# Antibody changes against a Mycolicibacterium DUF4878 domain-containing protein

Target, whose residues carry no prefix: MLIGRSHWSALIAMAGVLVACGPSGSSEDSPEHAVQRHIAAAKAGDVSALRSGTCGALAAMMQPRSDVEVRQEFASLYQAGPDVLSVDPESPGVKRTVTGHYTNATDLEISFTVEDRDGWKICEIRRGNGIFGPLPGPFEP

Starting Fv, numbered sequentially along its heavy (H:) and light (L:) chains: VH: QVQLVQSGAEVKKPGASVKVSCKAFGYSSLGPYMHWVRQAPGQGLEWVGWINLNIGKTNYAQKFQGRVTMTRDTSISTAYMELSRLRSDDTAVYYCARSLLLYFPLDIWGQGTMVTVSS VL: DIQMTQSPSSVSASVGDRVTIACRASESIGNYLNWYQQRPGKAPQLLIYAASYLESGVPSRFSGSGSGTDFTLTINSLQPEDFATYYCQQSQSDPRTFGGGTKLEIK

In silico complex, binder last:
Amino acid sequence: MLIGRSHWSALIAMAGVLVACGPSGSSEDSPEHAVQRHIAAAKAGDVSALRSGTCGALAAMMQPRSDVEVRQEFASLYQAGPDVLSVDPESPGVKRTVTGHYTNATDLEISFTVEDRDGWKICEIRRGNGIFGPLPGPFEP
Amino acid sequence: QVQLVQSGAEVKKPGASVKVSCKAFGYSSLGPYMHWVRQAPGQGLEWVGWINLNIGKTNYAQKFQGRVTMTRDTSISTAYMELSRLRSDDTAVYYCARSLLLYFPLDIWGQGTMVTVSS
Amino acid sequence: DIQMTQSPSSVSASVGDRVTIACRASESIGNYLNWYQQRPGKAPQLLIYAASYLESGVPSRFSGSGSGTDFTLTINSLQPEDFATYYCQQSQSDPRTFGGGTKLEIK
Repeated sequence: MLIGRSHWSALIAMAGVLVACGPSGSSEDSPEHAVQRHIAAAKAGDVSALRSGTCGALAAMMQPRSDVEVRQEFASLYQAGPDVLSVDPESPGVKRTVTGHYTNATDLEISFTVEDRDGWKICEIRRGNGIFGPLPGPFEP
Repeated sequence: QVQLVQSGAEVKKPGASVKVSCKAFGYSSLGPYMHWVRQAPGQGLEWVGWINLNIGKTNYAQKFQGRVTMTRDTSISTAYMELSRLRSDDTAVYYCARSLLLYFPLDIWGQGTMVTVSS
Repeated sequence: DIQMTQSPSSVSASVGDRVTIACRASESIGNYLNWYQQRPGKAPQLLIYAASYLESGVPSRFSGSGSGTDFTLTINSLQPEDFATYYCQQSQSDPRTFGGGTKLEIK
């Protein structure tokens, strides 16, 4: 029996004892992979994968929407990237942040909050930071 | 960090038009939805409409239908709201505000543009 | 159009108090209820979305609850920076609509 908390690269080169014989049905799973799956599902119009790969606030906002709406909006969201993912420094807990970066817009980021809920799932998507309290003006450092 | 920076204050006479700009910083594109919300002095918030920045589709509150036009120029990451046939009760601060998807909250706001309509 | 009724229109409170602000929708909006804080002369800032989820960086003394038509924002142990105007807003359908606001003033 394989549990899906594996973090190995499927290299694949594992024909022997380490040949992945694939173990079979174990999928490699990590915060980055959850985000990669999410973006790929959005680009492919795979609404079932979008819904099953989400949790928390994101899932709550998606649940009442038709498959047509979900397909159209999420395909649009990732049209221009992100191109590169980075993961927050390791810290305790089951909640991680994956940051998406855009090759042609180095000051642009998209953030994914991911949680391990029987596999890594996307619970929140944000572009930019929400700031609470006195905000500096847009012209203050 | 993502910021929305709006054009400066405007003083207009009744009957004129005003065009407010909202430039996004920290985007390769403005993202899908830009909303416009106004606030008359001492009053609450009033939704004007949205534009989908990717496809140019718009939806306006009924009271502004026929007087408001929302556009965008994706090459400079800028959205616009033009309001015509101005009246004194159009005096307000006009905000642009972004939602990531249509049903998402307005998570990023511009600083606001004061539009004063007086004779 | 979905009307959003917010109460009270103003409240006077002291640092350390617990404050509750109510928001009612004229028809069900599910969980599509957002709360914004606005300081004088500043743009609104997102506080809570999807009825109960805190925006990043929002202190845990803020909480939201409700679904359908009746919603509540609660601020526990008020701090000096919490004295502002609070707006609820539905995002279920166009036109987007806001509550009339609740001004929270220092007693």

Every structure and outcome here is a computed prediction, and nothing was measured.

## The heavy-chain loops

In CDR-H3, H:L100 rests against L77, I125 and R127, and H:F104 against L58 and M61. What happens with H:L100M and H:F104L together?

The mutant ranks far worse than the starting design, the incumbent. It has no reliable placement on the target, so its contacts are unknown. Both side chains remain hydrophobic, which suggests that shape matters, but neither change can be blamed alone.

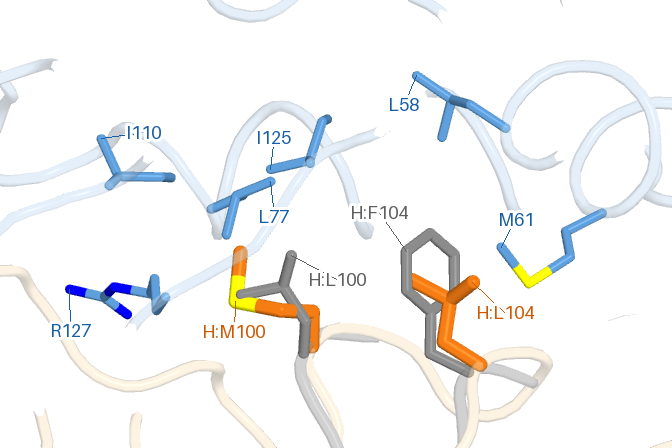
H:L100M and H:F104L are overlaid on the incumbent's pose near L58, M61, L77 and I125, with old side chains gray, new ones orange and target residues blue. Only one of the repeated predictions is pictured each time, with dashes for its possible hydrogen bonds; the text follows the consensus of the predictions, so the two can differ.

H:R98 hydrogen-bonds to the backbone of R127 and lies against it despite their shared positive charge. How does H:R98W fare alongside H:L100S, which replaces the leucine touching L77, I125 and R127?

This pair ranks far worse. The tryptophan still meets R127, but the serine only grazes it, the antibody shifts, and H:Y103 loses its hydrogen bonds. Lost hydrophobic cover over L77 and I125 is a plausible cause, though either change could be responsible.

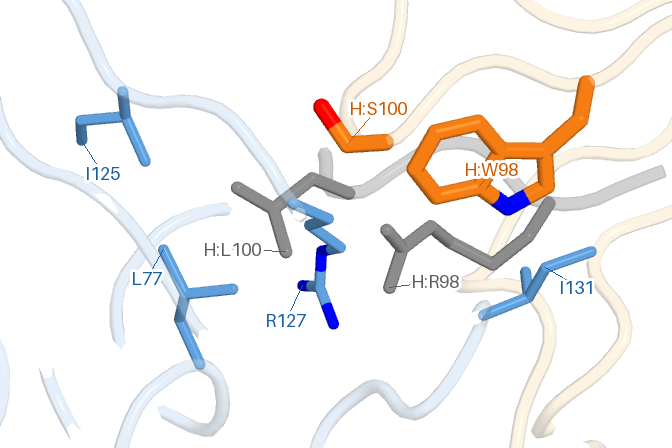
H:R98W and H:L100S are shown with L77, I125 and R127.

H:Y103 lies against R65 and E69 and hydrogen-bonds to them. What does H:Y103S do to the starting design?

It ranks far worse. Serine scarcely reaches M61, R65 and E73, H:Y33 loses its hydrogen bond to E73, and L:R96 comes near the like-charged R65. In this setting, the ring may help keep neighboring contacts in order.

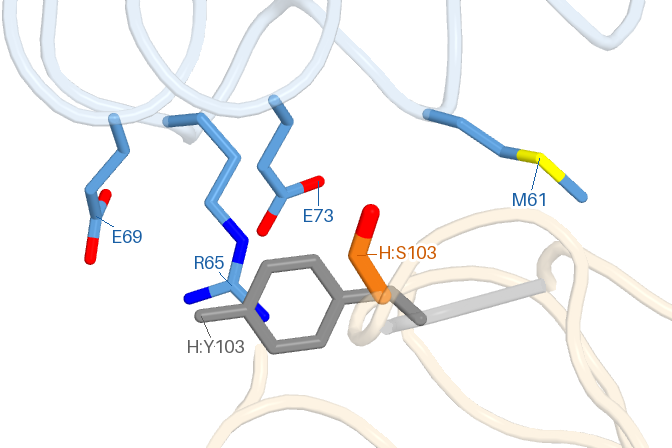
H:Y103S is shown among M61, R65, E69 and E73.

H:S28 in CDR-H1 only brushes A105 and L108. How does H:S28M compare?

The ranking is about the same, and the incumbent stays. Methionine merely skims L108 and R127, probably burying too little surface to matter. H:Y103 also loses its hydrogen bonds to R65 and E69, hinting that these are dispensable.

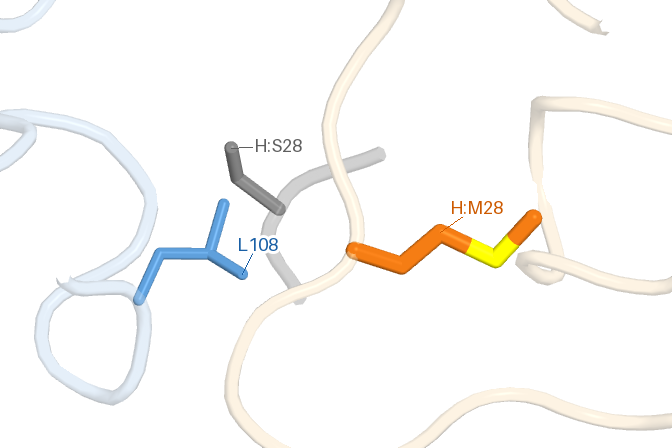
H:S28M appears beside L108, with the old binder overlaid on the new pose.

## The light-chain loops and their heavy-chain partners

H:S29 grazes R127, while L:Y32 in CDR-L1 touches M61, P64 and R65 and hydrogen-bonds to R65 and the M61 backbone. What follows from H:S29Y with L:Y32L?

The mutant ranks better and becomes the incumbent. Leucine keeps M61 and P64, while H:Y29 finds no lasting contact. The antibody repositions: H:L30 meets I110, H:I108 meets R127, H:D107 forms a salt bridge with R127, and L:E55 no longer sits near the like-charged E124. The gain may come from this rearrangement, though this mutant cannot separate the two changes.

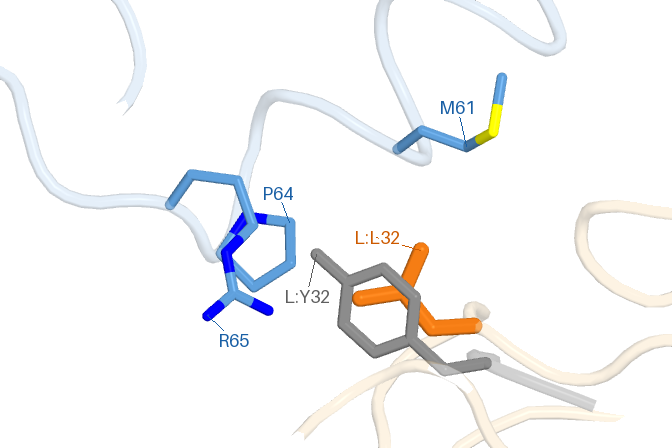
L:Y32L is shown with M61, P64 and R65.

H:F104 covers L58 and M61, and L:L32 now covers M61 and P64. Where does H:F104L plus L:L32K rank?

It ranks far worse, and no dependable complex is predicted. Losing the ring while putting a charge beside nonpolar residues may spoil the fit around M61. H:F104L is never tested alone, so its share is uncertain.

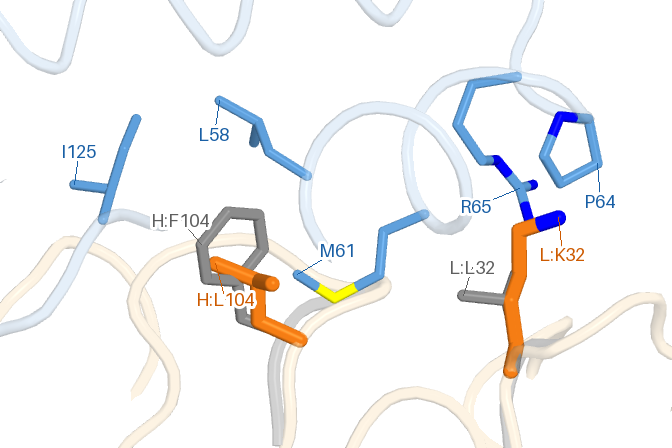
H:F104L and L:L32K are overlaid on the incumbent's pose near L58, M61, P64 and R65.

L:Y53 in CDR-L2 lies over G56 and A57, hydrogen-bonding to the A57 backbone. What is the effect of L:Y53W?

The mutant ranks worse. Tryptophan covers the same residues without the hydrogen bond, L:E55 returns toward E124, and the salt bridge from H:D107 to R127 disappears. Tyrosine's hydroxyl and smaller ring probably suit this spot better.

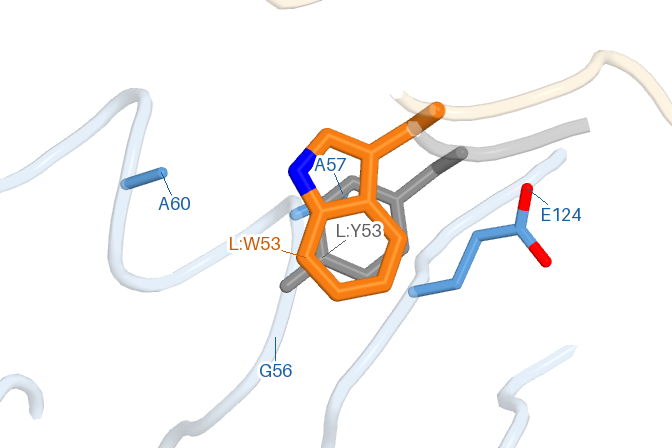
L:Y53W is shown with G56, A57, A60 and E124.

## CDR-H3 and its surroundings

H:D107 pairs its negative charge with R127. How does H:D107Y turn out?

It ranks worse than the incumbent. The binder moves, and the tyrosine and H:V2 settle against R127 while H:L100 loses touch with it. Although H:R98 also escapes that arginine's charge, these gains apparently fail to repay the lost salt bridge.

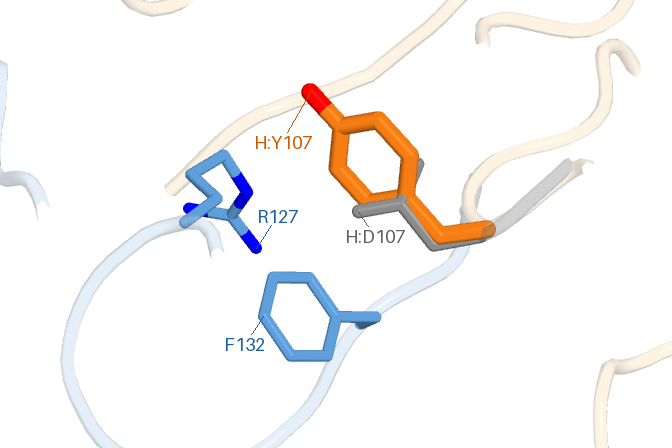
H:D107Y is shown beside R127 and F132.

H:Y103 touches R65 and hydrogen-bonds to E69, while L:Y53 sits on G56 and A57. What comes of combining H:Y103E and L:Y53Q?

The combination ranks far worse and yields no trustworthy pose. Two aromatic surfaces are gone, and glutamate could be repelled by E69 even while attracted to R65, but there are no contacts to confirm either explanation.

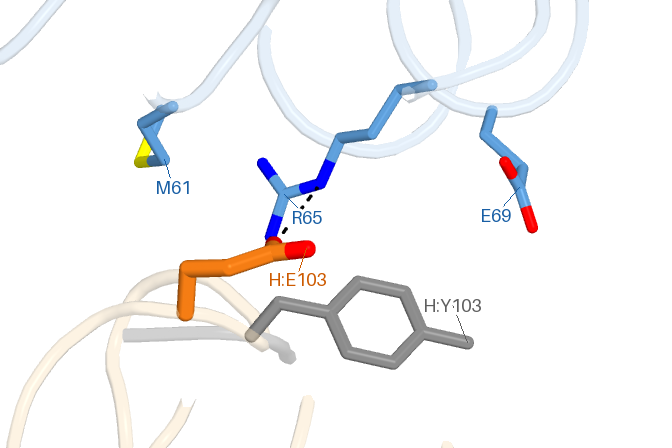
H:Y103E is shown with M61, R65 and E69.

H:L106 makes no consistent contact with the target. Where does H:L106F leave the design?

It ranks better, and the change is carried forward. Phenylalanine makes no consistent contact either, but the pose shifts. Contacts do not explain the gain; the larger side chain might alter how CDR-H3 sits within the antibody.

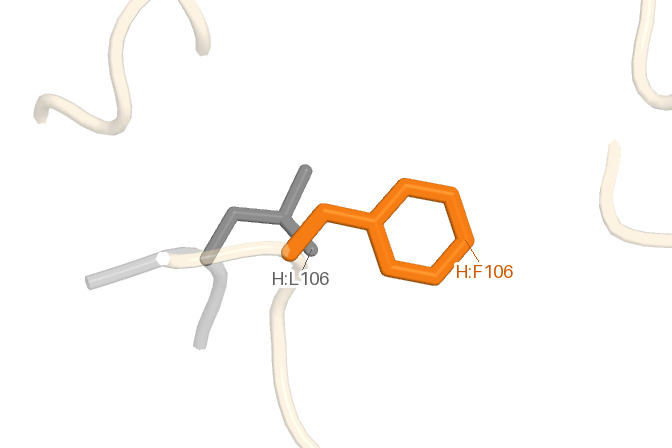
H:L106F is shown with no target residue near enough to draw.

## The residues facing A60 to E69

L:L32 rests on M61 and P64. What happens when L:L32Y restores the starting residue?

The reversal ranks worse. Tyrosine regains its contact with R65 and its hydrogen bonds to R65 and the M61 backbone, but L:E55 again approaches E124. That repulsion may outweigh the added bonds. Whatever the cause, this isolated change shows that leucine is preferred in this background.

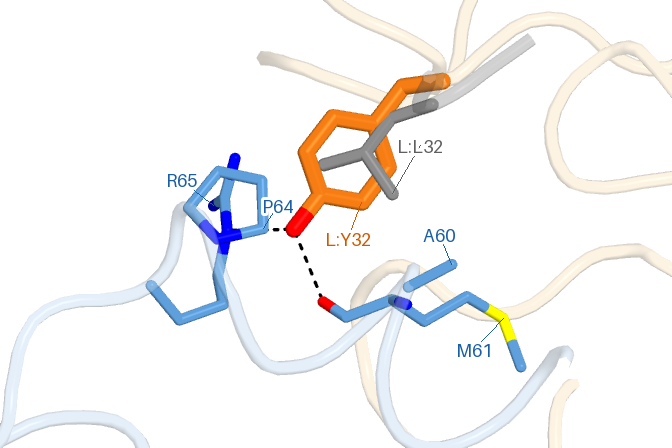
L:L32Y is shown with A60, M61, P64 and R65.

Next door, L:N31 makes only glancing contact with A60. How does L:N31K compare?

This mutant ranks better and takes over as the incumbent. Lysine likewise just brushes A60, and the antibody shifts. No new salt bridge appears, so the local contacts leave the gain unexplained.

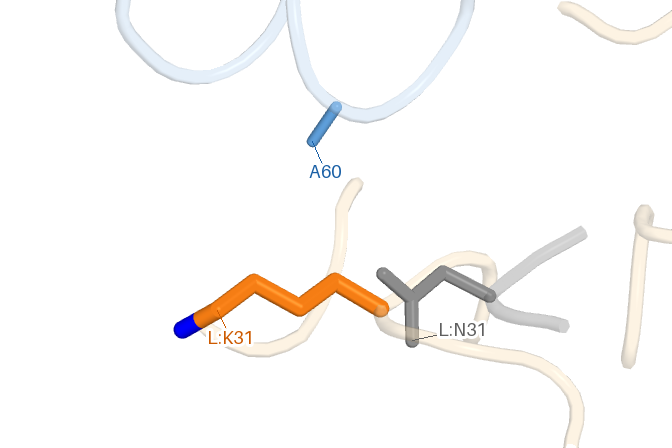
L:N31K is shown beside A60.

H:Y103 now leans on R65 and E69 without hydrogen-bonding to them. What does H:Y103S do in this incumbent?

The two rank about level, and tyrosine stays. Serine touches M61 and hydrogen-bonds to its backbone. Elsewhere, H:N54 hydrogen-bonds to S76, L:L32 reaches A60, and R126 trades its salt bridge with L:E55 for a hydrogen bond with L:Y49. These contacts may compensate for the ring, whose loss is so costly in the starting design.

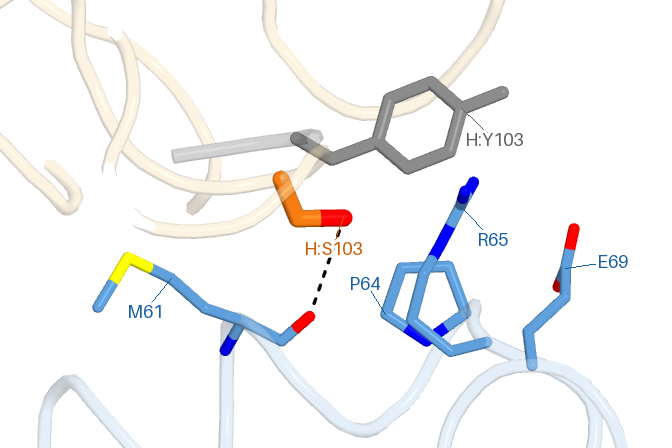
H:Y103S is shown with M61, P64, R65 and E69.

What if H:Y103K instead replaces that tyrosine lying against R65 and E69?

Lysine ranks worse. The pose shifts, and the new side chain lies against R65 without pairing with E69. Repulsion between the positive charges, which neutral serine avoids, is the likely cost.

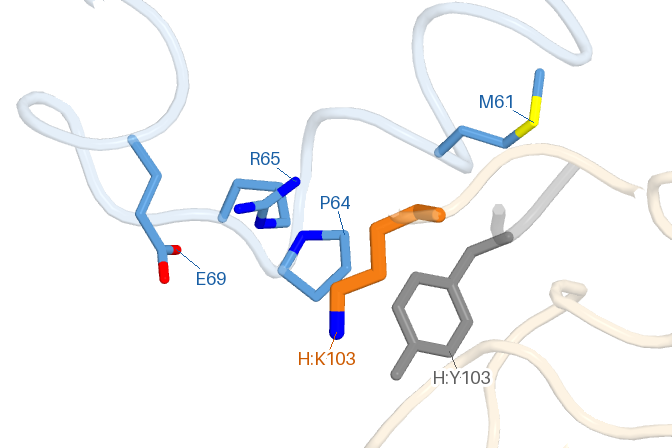
H:Y103K is shown with M61, P64, R65 and E69.

## The whole interface

The best design carries H:S29Y, H:L106F, L:N31K and L:Y32L, and ranks far better than the start.

Its sequence: VH: QVQLVQSGAEVKKPGASVKVSCKAFGYSYLGPYMHWVRQAPGQGLEWVGWINLNIGKTNYAQKFQGRVTMTRDTSISTAYMELSRLRSDDTAVYYCARSLLLYFPFDIWGQGTMVTVSS VL: DIQMTQSPSSVSASVGDRVTIACRASESIGKLLNWYQQRPGKAPQLLIYAASYLESGVPSRFSGSGSGTDFTLTINSLQPEDFATYYCQQSQSDPRTFGGGTKLEIK

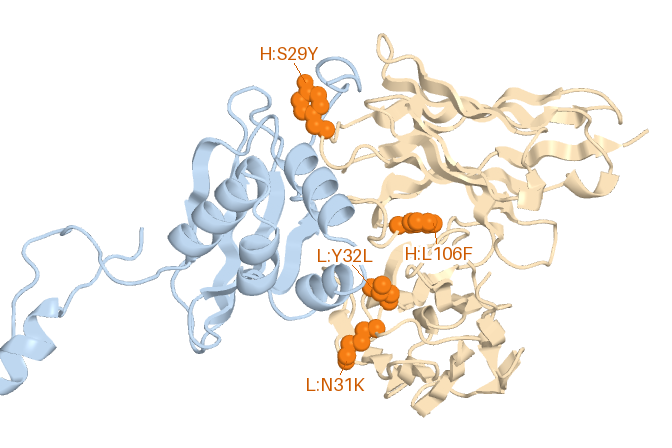
The whole final complex has the target in pale blue, the binder in pale orange and side chains that differ from the start as orange spheres.

The predictions favor a hydrophobic center in CDR-H3, with H:L100 on L77 and I125, H:L101 on F74 and L77, and aromatic H:F104 on L58 and M61. Beside it, they prefer leucine at L:32 against M61 and P64, and tyrosine at L:53 to bond with the A57 backbone. Acidic side chains meet the target's arginines, H:D107 at R127 and L:E55 at R126.

In the final model, H:Y29 reaches L108 and P136, although its own contribution is untested. Phenylalanine at H:106 and lysine at L:31 are favored despite little direct contact, perhaps through their effect on the pose. At H:103, tyrosine is the safer choice, since tolerance of serine depends on the background.

The predictions argue against a positive side chain beside R65, arrangements that bring L:E55 near E124, and loss of the salt bridge to R127. They also advise caution at H:L100 and H:F104, where every paired change tried ranks far worse.